# Substitutions in an antibody Fv against Escherichia coli acyl carrier protein

Target, E. coli acyl carrier protein: MVNREIVMDYILSCLQDLVENGVEIKPDSDLVNDLGLESIKVMVLLMMLEDRFDISIPINILLDVKTPAQLMETLLPWLENK

Starting Fv, numbered sequentially along each chain: VH: QVQLQESGPGLVAPSQSLSITCTVSGFSLSILAVNWVRQPPGKGLEWLGMISFDGNTGYNSALKSRLSISKDNSKSQVFLKMNSLHTDDTARYYCARQVAGALDYWGQGTTLTVSS VL: DIVLTQSPASLSASVGETVTITCRASGNINKRLAWYQQKQGKSPQLLVYSASRLGDGVPSRFSGSGSGTQYSLKINSLQPEDFGSYYCQHLNNSSATFGGGTKLEIK

Predicted structure:
Amino acid sequence: MVNREIVMDYILSCLQDLVENGVEIKPDSDLVNDLGLESIKVMVLLMMLEDRFDISIPINILLDVKTPAQLMETLLPWLENK
Amino acid sequence: QVQLQESGPGLVAPSQSLSITCTVSGFSLSILAVNWVRQPPGKGLEWLGMISFDGNTGYNSALKSRLSISKDNSKSQVFLKMNSLHTDDTARYYCARQVAGALDYWGQGTTLTVSS
Amino acid sequence: DIVLTQSPASLSASVGETVTITCRASGNINKRLAWYQQKQGKSPQLLVYSASRLGDGVPSRFSGSGSGTQYSLKINSLQPEDFGSYYCQHLNNSSATFGGGTKLEIK
């Protein structure tokens, strides 16, 4: 069983590597509008998560994802179905 | 298996330049950043700099004028260059992988001695 | 630039005791803090990331805590293999800094 808090904390920690210094990162931050992530950095974030959790994420399930919390919720079924 | 391995000259004279190569395996330099850290004998860890997935670099401000970090993604290699060496630059030099705001894998390091 | 002040610089403790090492940041680092253990003659090893999350394979007797400018590493029920040096580190996307280190000697 995948721990939601561990997944959320890992996503937020990976965002520390991608977001401009001084920008606050919260689970409800908008990845583009609040955090300034262009599509390249979003793709790098996904690759970090795929590597960490040993999964393959179809890009189309992420079209409506705008926040770290939404990303976590979208990923949880993939992590549990492994 | 994530691995990082440093390779350097071992002994260098003062005023010369250091070049150290970090060869990585088990991850892609196009995704993850690599950091350089040194440790003088009997002393603590000192961050030198880093290179990110897109090639952007950051440097220790006290050493920035003497440091250059570059990489070759296709060879899985990261390069550290330091100019104008002093005896105070004698240390063990490490490269380490950055993930999630931390350095989760480290090389075993290579010793540089700066001596005439 | 963020400066990390780590204390104590050294300490001795007996097996079975609990010790706490502290790391104070010169400004708010928003839990962007890691802890490393370095045994004599070895490379550093990650213990804690994001202030409180254990790295893979790290024994549960280690725990990290803190927020803002004040952070701690706690080692419960100290074991002989825990001696060595401990470092805190703040790292963002363009810079990093280490604390001065804490040497833990087990007696």

All structures and effects on binding were computed, not measured.

## 1. Heavy-chain position 100

With A to L at heavy-chain position 100, predicted affinity sank far below the parent's. A100 had rested against target Y10 and S13, with its backbone hydrogen-bonded to target D17. The variant could not be placed reliably on the target, perhaps because leucine was too bulky for this spot.

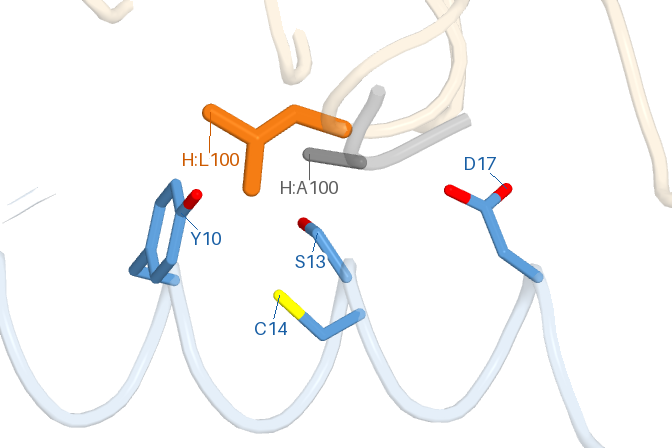
A to L at heavy-chain position 100, with the old side chain gray, the new one orange, and target Y10, S13, C14 and D17 blue. In every panel, a dashed line is a polar contact in that particular model; only those that persist from model to model count as bonds in the text.

## 2. Heavy-chain positions 32 and 97, light-chain position 56

The heavy chain received L to F at position 32 and R to K at 97, and the light chain D to Q at 56. The target was predicted to find this a far looser partner. In the parent, heavy-chain L32 touched target M48, heavy-chain R97 grazed target D51, and light-chain D56 formed a salt bridge with target R52. Removing that charge pair may have mattered, but no dependable complex emerged and no substitution could be singled out.

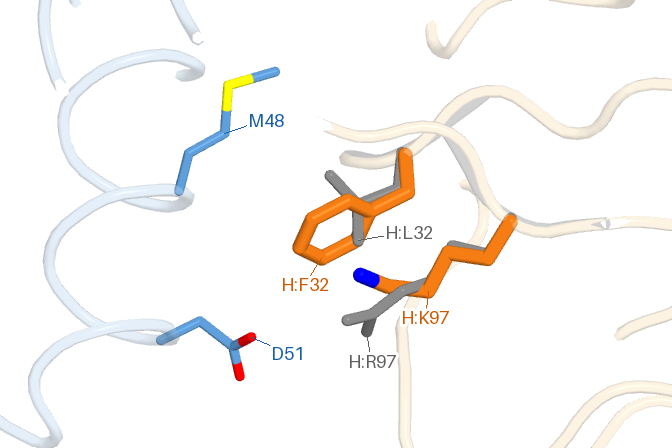
Heavy-chain L to F at 32 and R to K at 97, overlaid on the parent's pose with target M48 and D51.

## 3. Heavy-chain position 98

Set against the parent, the variant with Q to R at heavy-chain position 98 was predicted to bind far more weakly. Q98 had packed against target D17 and hydrogen-bonded to it. Arginine can pair with aspartate, yet the variant's placement was uncertain, suggesting that fit mattered more than charge here.

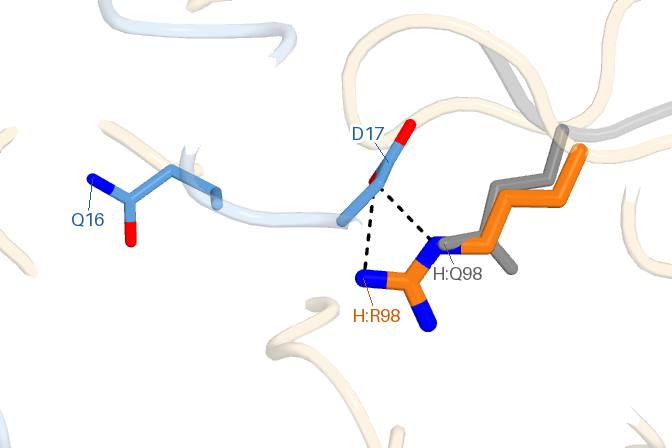
Q to R at heavy-chain position 98, with target Q16 and D17.

## 4. Light-chain position 30

N to Y at light-chain position 30 seemed to help predicted binding. N30 had made no lasting contact, whereas the larger tyrosine reached target E24. Light-chain S50 also gained a hydrogen bond to target Q16. These gains apparently outweighed losing heavy-chain V99's contact with target Y10 and light-chain N93's backbone hydrogen bond to target N21. This variant became the parent.

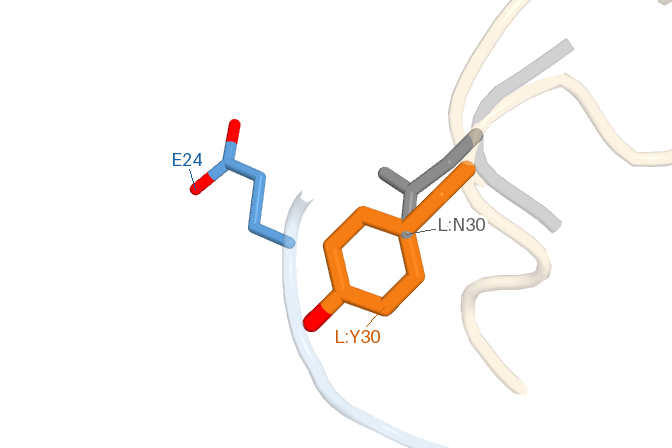
N to Y at light-chain position 30, with target E24.

## 5. Heavy-chain positions 30 and 31, light-chain positions 56 and 93

This variant combined heavy-chain S to D at position 30 and I to P at 31 with light-chain D to E at 56 and N to Y at 93. Its computed affinity fell far below the parent's. Previously, heavy-chain S30 had no stable contact and I31 lay against target M47, while light-chain D56 brushed target R52 and light-chain N93 hydrogen-bonded to the target's V19 backbone. Proline may have distorted its loop, but without a trustworthy complex the cause stayed open.

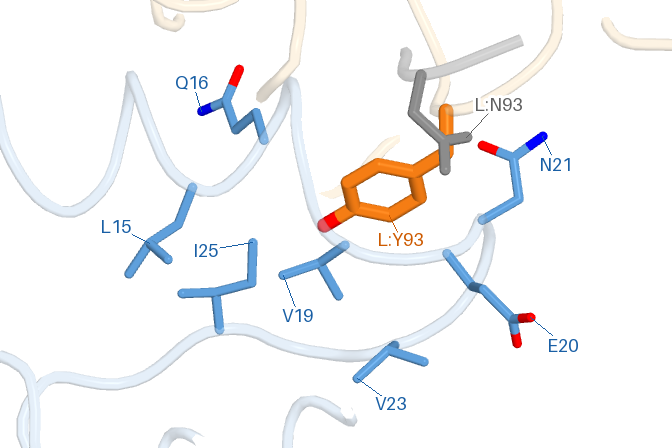
N to Y at light-chain position 93, overlaid on the parent's pose with target residues including Q16, V19, E20 and N21.

## 6. Heavy-chain positions 28 and 32, light-chain positions 32 and 93

Heavy-chain S to P at position 28 and L to F at 32 accompanied light-chain R to Q at 32 and N to Y at 93. The target was expected to find this a tighter partner, and it became the parent.

Heavy-chain P28 made no steady contact, while F32 covered target D51 as well as M48. Light-chain Q32 stayed against target Q16 but lacked arginine's hydrogen bond to the target's V23 backbone. Light-chain Y93 gave up the bond to target V19, packed against D17, L18 and K41, and bonded backbone to backbone with Q16.

Elsewhere, heavy-chain F53 reached target L18, and the backbones of heavy-chain G101 and light-chain L91 bonded to target S13 and Q16, respectively. Light-chain S50 lost its bond to target Q16. Both aromatic substitutions had appeared in rejected variants, so the surrounding sequence evidently mattered.

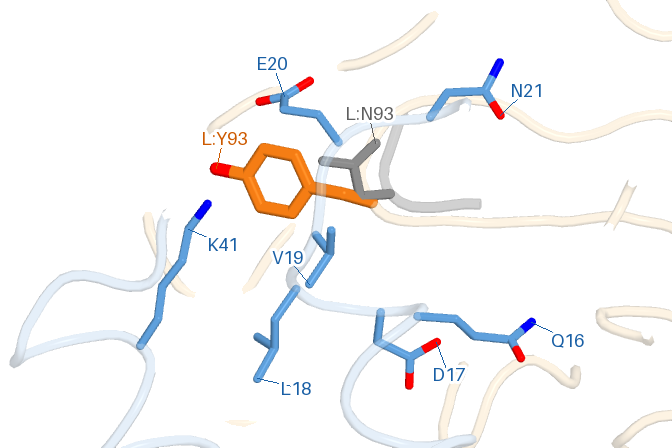
N to Y at light-chain position 93, with target Q16 through N21 and K41.

## 7. Heavy-chain position 98

Compared with the parent, Q to H at heavy-chain position 98 gave weaker modelled binding. Histidine kept the packing and hydrogen bond with target D17, and heavy-chain I31 and V99 gained contacts with target V44 and M48, respectively. However, the new backbone bonds from heavy-chain G101 and light-chain L91 disappeared, so the ring may have shifted neighbouring loops.

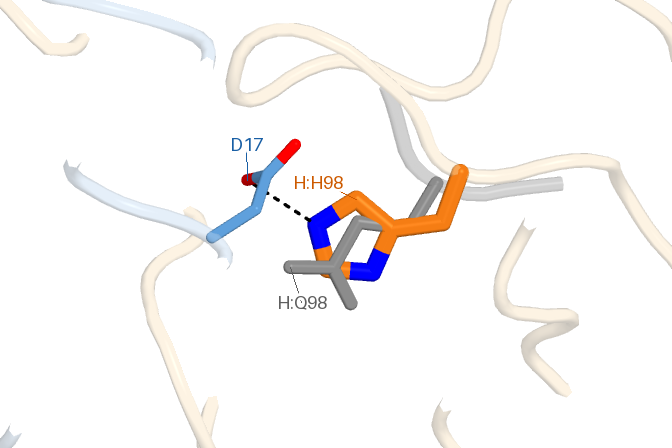
Q to H at heavy-chain position 98, with target D17.

## 8. Light-chain positions 30, 94 and 96

Together, light-chain Y to N at position 30, S to N at 94 and A to S at 96 appeared to improve predicted binding. None of the new residues touched the target consistently, and restoring N30 removed the contact with target E24. The backbone bonds lost in variant 7 were lost here too. The contacts did not explain the gain, but all three substitutions were carried forward.

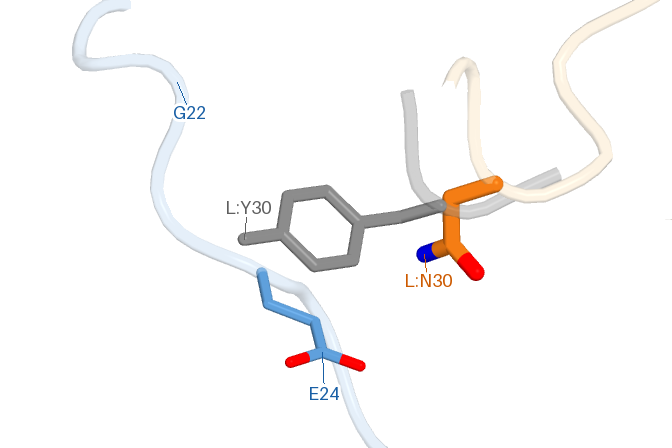
Y to N at light-chain position 30, with target G22 and E24.

## 9. Light-chain position 49

With Y to W at light-chain position 49, predicted affinity rose above the parent's. This framework tyrosine had packed only against target Y10, whereas tryptophan spread across I6, D9, Y10 and S13. Covering successive helical turns with a broader ring probably outweighed the lost hydrogen bond between light-chain S50 and target S13. This variant became the parent.

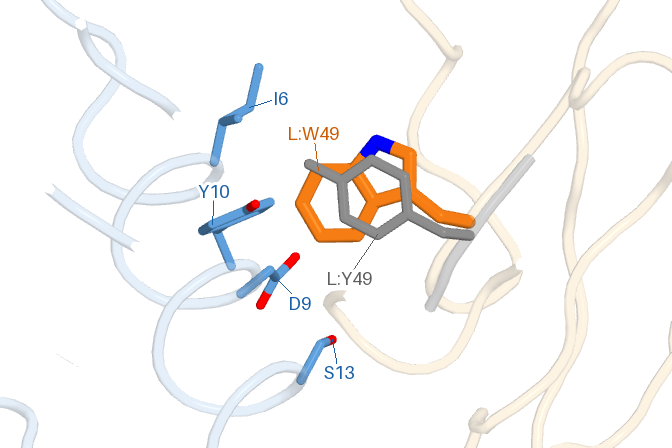
Y to W at light-chain position 49, with target I6, D9, Y10 and S13.

## 10. Heavy-chain position 53, light-chain positions 32, 53 and 93

Heavy-chain F to I at position 53 joined light-chain Q to N at 32, R to N at 53 and Y to N at 93. These made the Fv a much looser partner in the prediction.

Heavy-chain I53 held target V44 but lost L18 and K41. Light-chain N32 only skimmed target Q16, and light-chain N53 replaced packing and salt bridges around target E5 and D9 with a hydrogen bond to D9. Light-chain N93 traded tyrosine's contacts for packing on target D17 and hydrogen bonds to V19 and N21. Gains elsewhere, including a salt bridge from heavy-chain D54 to target K41, apparently could not compensate for the smaller side chains.

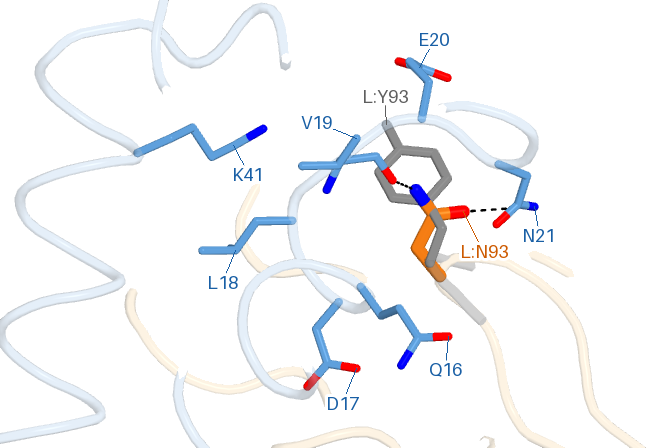
Y to N at light-chain position 93, with target Q16 through N21 and K41.

## 11. Heavy-chain positions 31 and 53, light-chain positions 53 and 95

The substitutions were heavy-chain I to V at position 31 and F to M at 53, plus light-chain R to I at 53 and S to W at 95. Relative to the parent, computed binding was far weaker. Heavy-chain V31 kept target M47 but lost V44, and heavy-chain M53 scarcely reached target I40 and V44. Light-chain I53 touched only target D9, without salt bridges, while light-chain W95 found no stable partner and W49 lost target I6. Reduced packing and lost charge pairing plausibly both contributed.

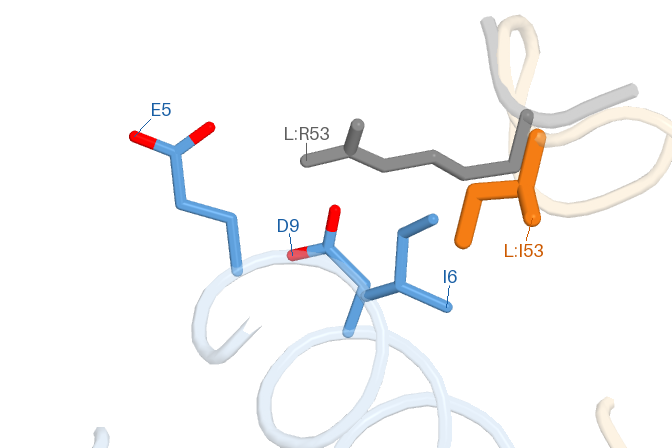
R to I at light-chain position 53, with target E5, I6 and D9.

## 12. Heavy-chain positions 53 and 97, light-chain position 91

Heavy-chain F to V at position 53 and R to F at 97, with light-chain L to K at 91, seemed to hurt predicted binding. Heavy-chain V53 merely grazed target L18, and heavy-chain F97 lost the salt bridge to target D51. Light-chain K91 lost leucine's faint contact with target D17. Other contacts shifted: heavy-chain F27 replaced F32 against target D51, and light-chain R53 lost its salt bridge to target E5. The individual effects could not be separated.

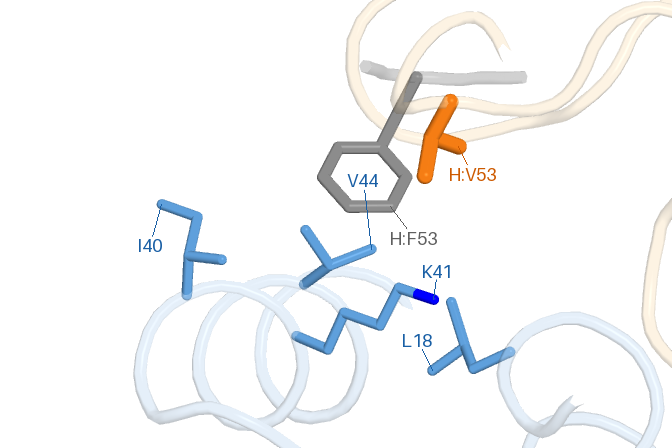
F to V at heavy-chain position 53, with target L18, I40, K41 and V44.

## 13. Heavy-chain positions 32, 98 and 100

With heavy-chain F to I at position 32, Q to N at 98 and A to L at 100, expected affinity dropped far below the parent's. F32 had covered target M48 and D51, while heavy-chain Q98 and A100 had bonded to target D17. No convincing binding arrangement emerged. Variant 1 suggested that the leucine alone could have been enough to cause this.

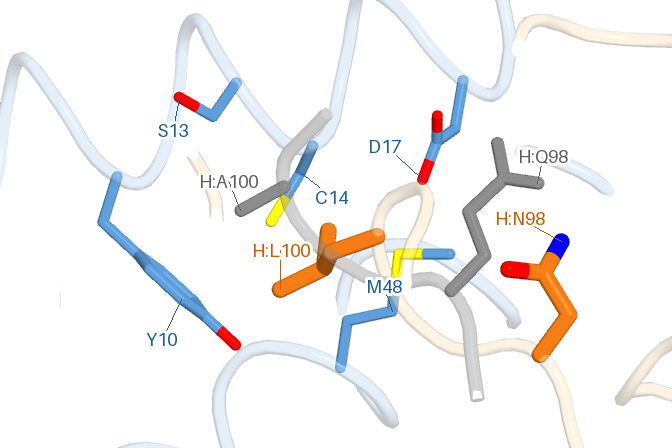
Heavy-chain A to L at 100 and Q to N at 98, with target Y10, S13, C14, D17 and M48.

## 14. Light-chain position 93

With Y to N at light-chain position 93, the target was predicted to find the Fv an essentially unchanged partner. Tyrosine's packing on target L18, V19 and E20 and its backbone bond with Q16 gave way to hydrogen bonds with D17, V19 and N21. Light-chain N92 and N94 also gained contacts with target N21. This apparently even trade suggested that variant 10 had suffered mainly from its other substitutions. The parent was kept.

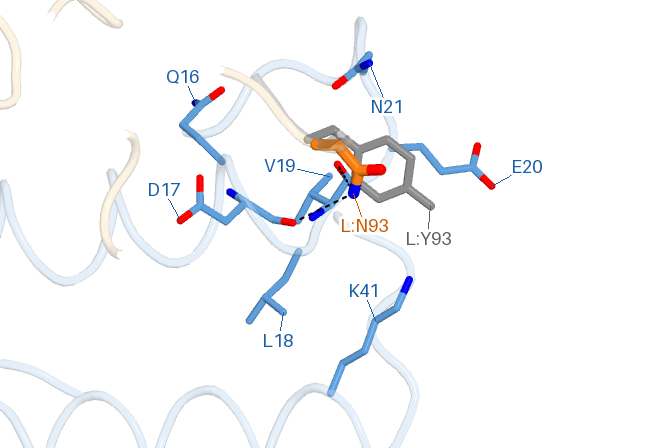
Y to N at light-chain position 93, beside target Q16 through N21 and K41.

## 15. Light-chain position 95

The variant with S to L at light-chain position 95 and its parent were predicted to bind about equally. Both side chains only brushed target N21, so the added bulk apparently found little to pack against. Serine was retained.

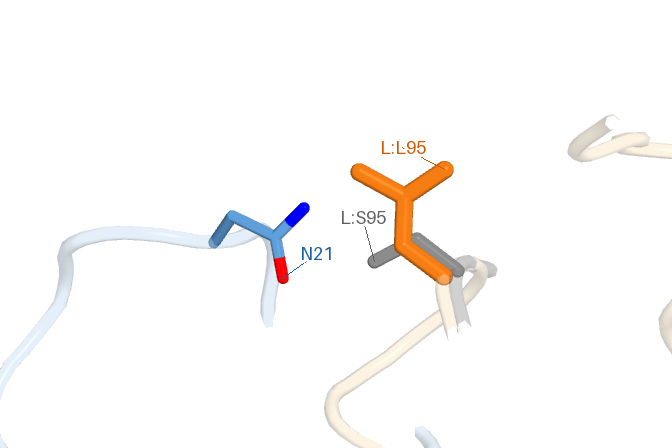
S to L at light-chain position 95, with target N21.

## Final design and target preferences

Variant 9 was the best design, with predicted binding far better than the starting Fv's. It carried heavy-chain P28 and F32, and light-chain Q32, W49, Y93, N94 and S96, and its interface was modelled with confidence.

Final Fv: VH: QVQLQESGPGLVAPSQSLSITCTVSGFPLSIFAVNWVRQPPGKGLEWLGMISFDGNTGYNSALKSRLSISKDNSKSQVFLKMNSLHTDDTARYYCARQVAGALDYWGQGTTLTVSS VL: DIVLTQSPASLSASVGETVTITCRASGNINKQLAWYQQKQGKSPQLLVWSASRLGDGVPSRFSGSGSGTQYSLKINSLQPEDFGSYYCQHLNYNSSTFGGGTKLEIK

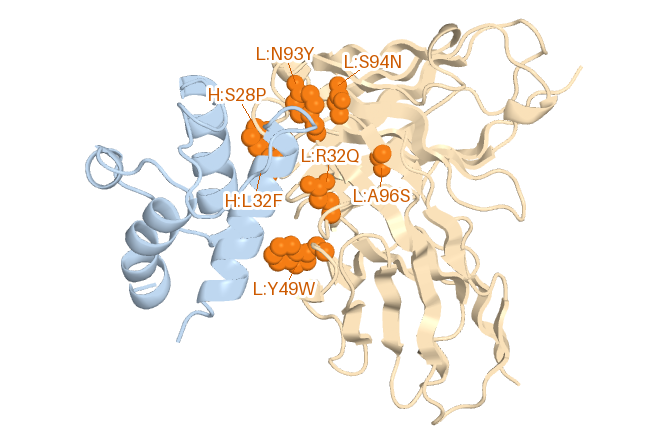
The final complex, with the target pale blue, the binder pale orange, and side chains that differ from the start as orange spheres.

The predictions favored a close fit around target D17, with heavy-chain Q98 and the backbones of A100 and G101 supplying hydrogen bonds. They favored broad aromatics on the helices: light-chain W49 over target I6 to S13, heavy-chain F53 on target L18, K41 and V44, and heavy-chain F32 on target M48 and D51. Of these, only W49 was tested alone. Heavy-chain I31 added packing on target V44 and M47, and light-chain Q32 bonded to target Q16.

The preferred design also matched charges, pairing light-chain R53 with target E5 and D9, heavy-chain R97 with target D51, and light-chain D56 with target R52. Light-chain position 93 accepted Y or N, and 95 accepted S or L. The predictions disfavored leucine at heavy-chain 100, arginine or histidine at heavy-chain 98, and combinations that removed the ring of heavy-chain F53 or those complementary charges.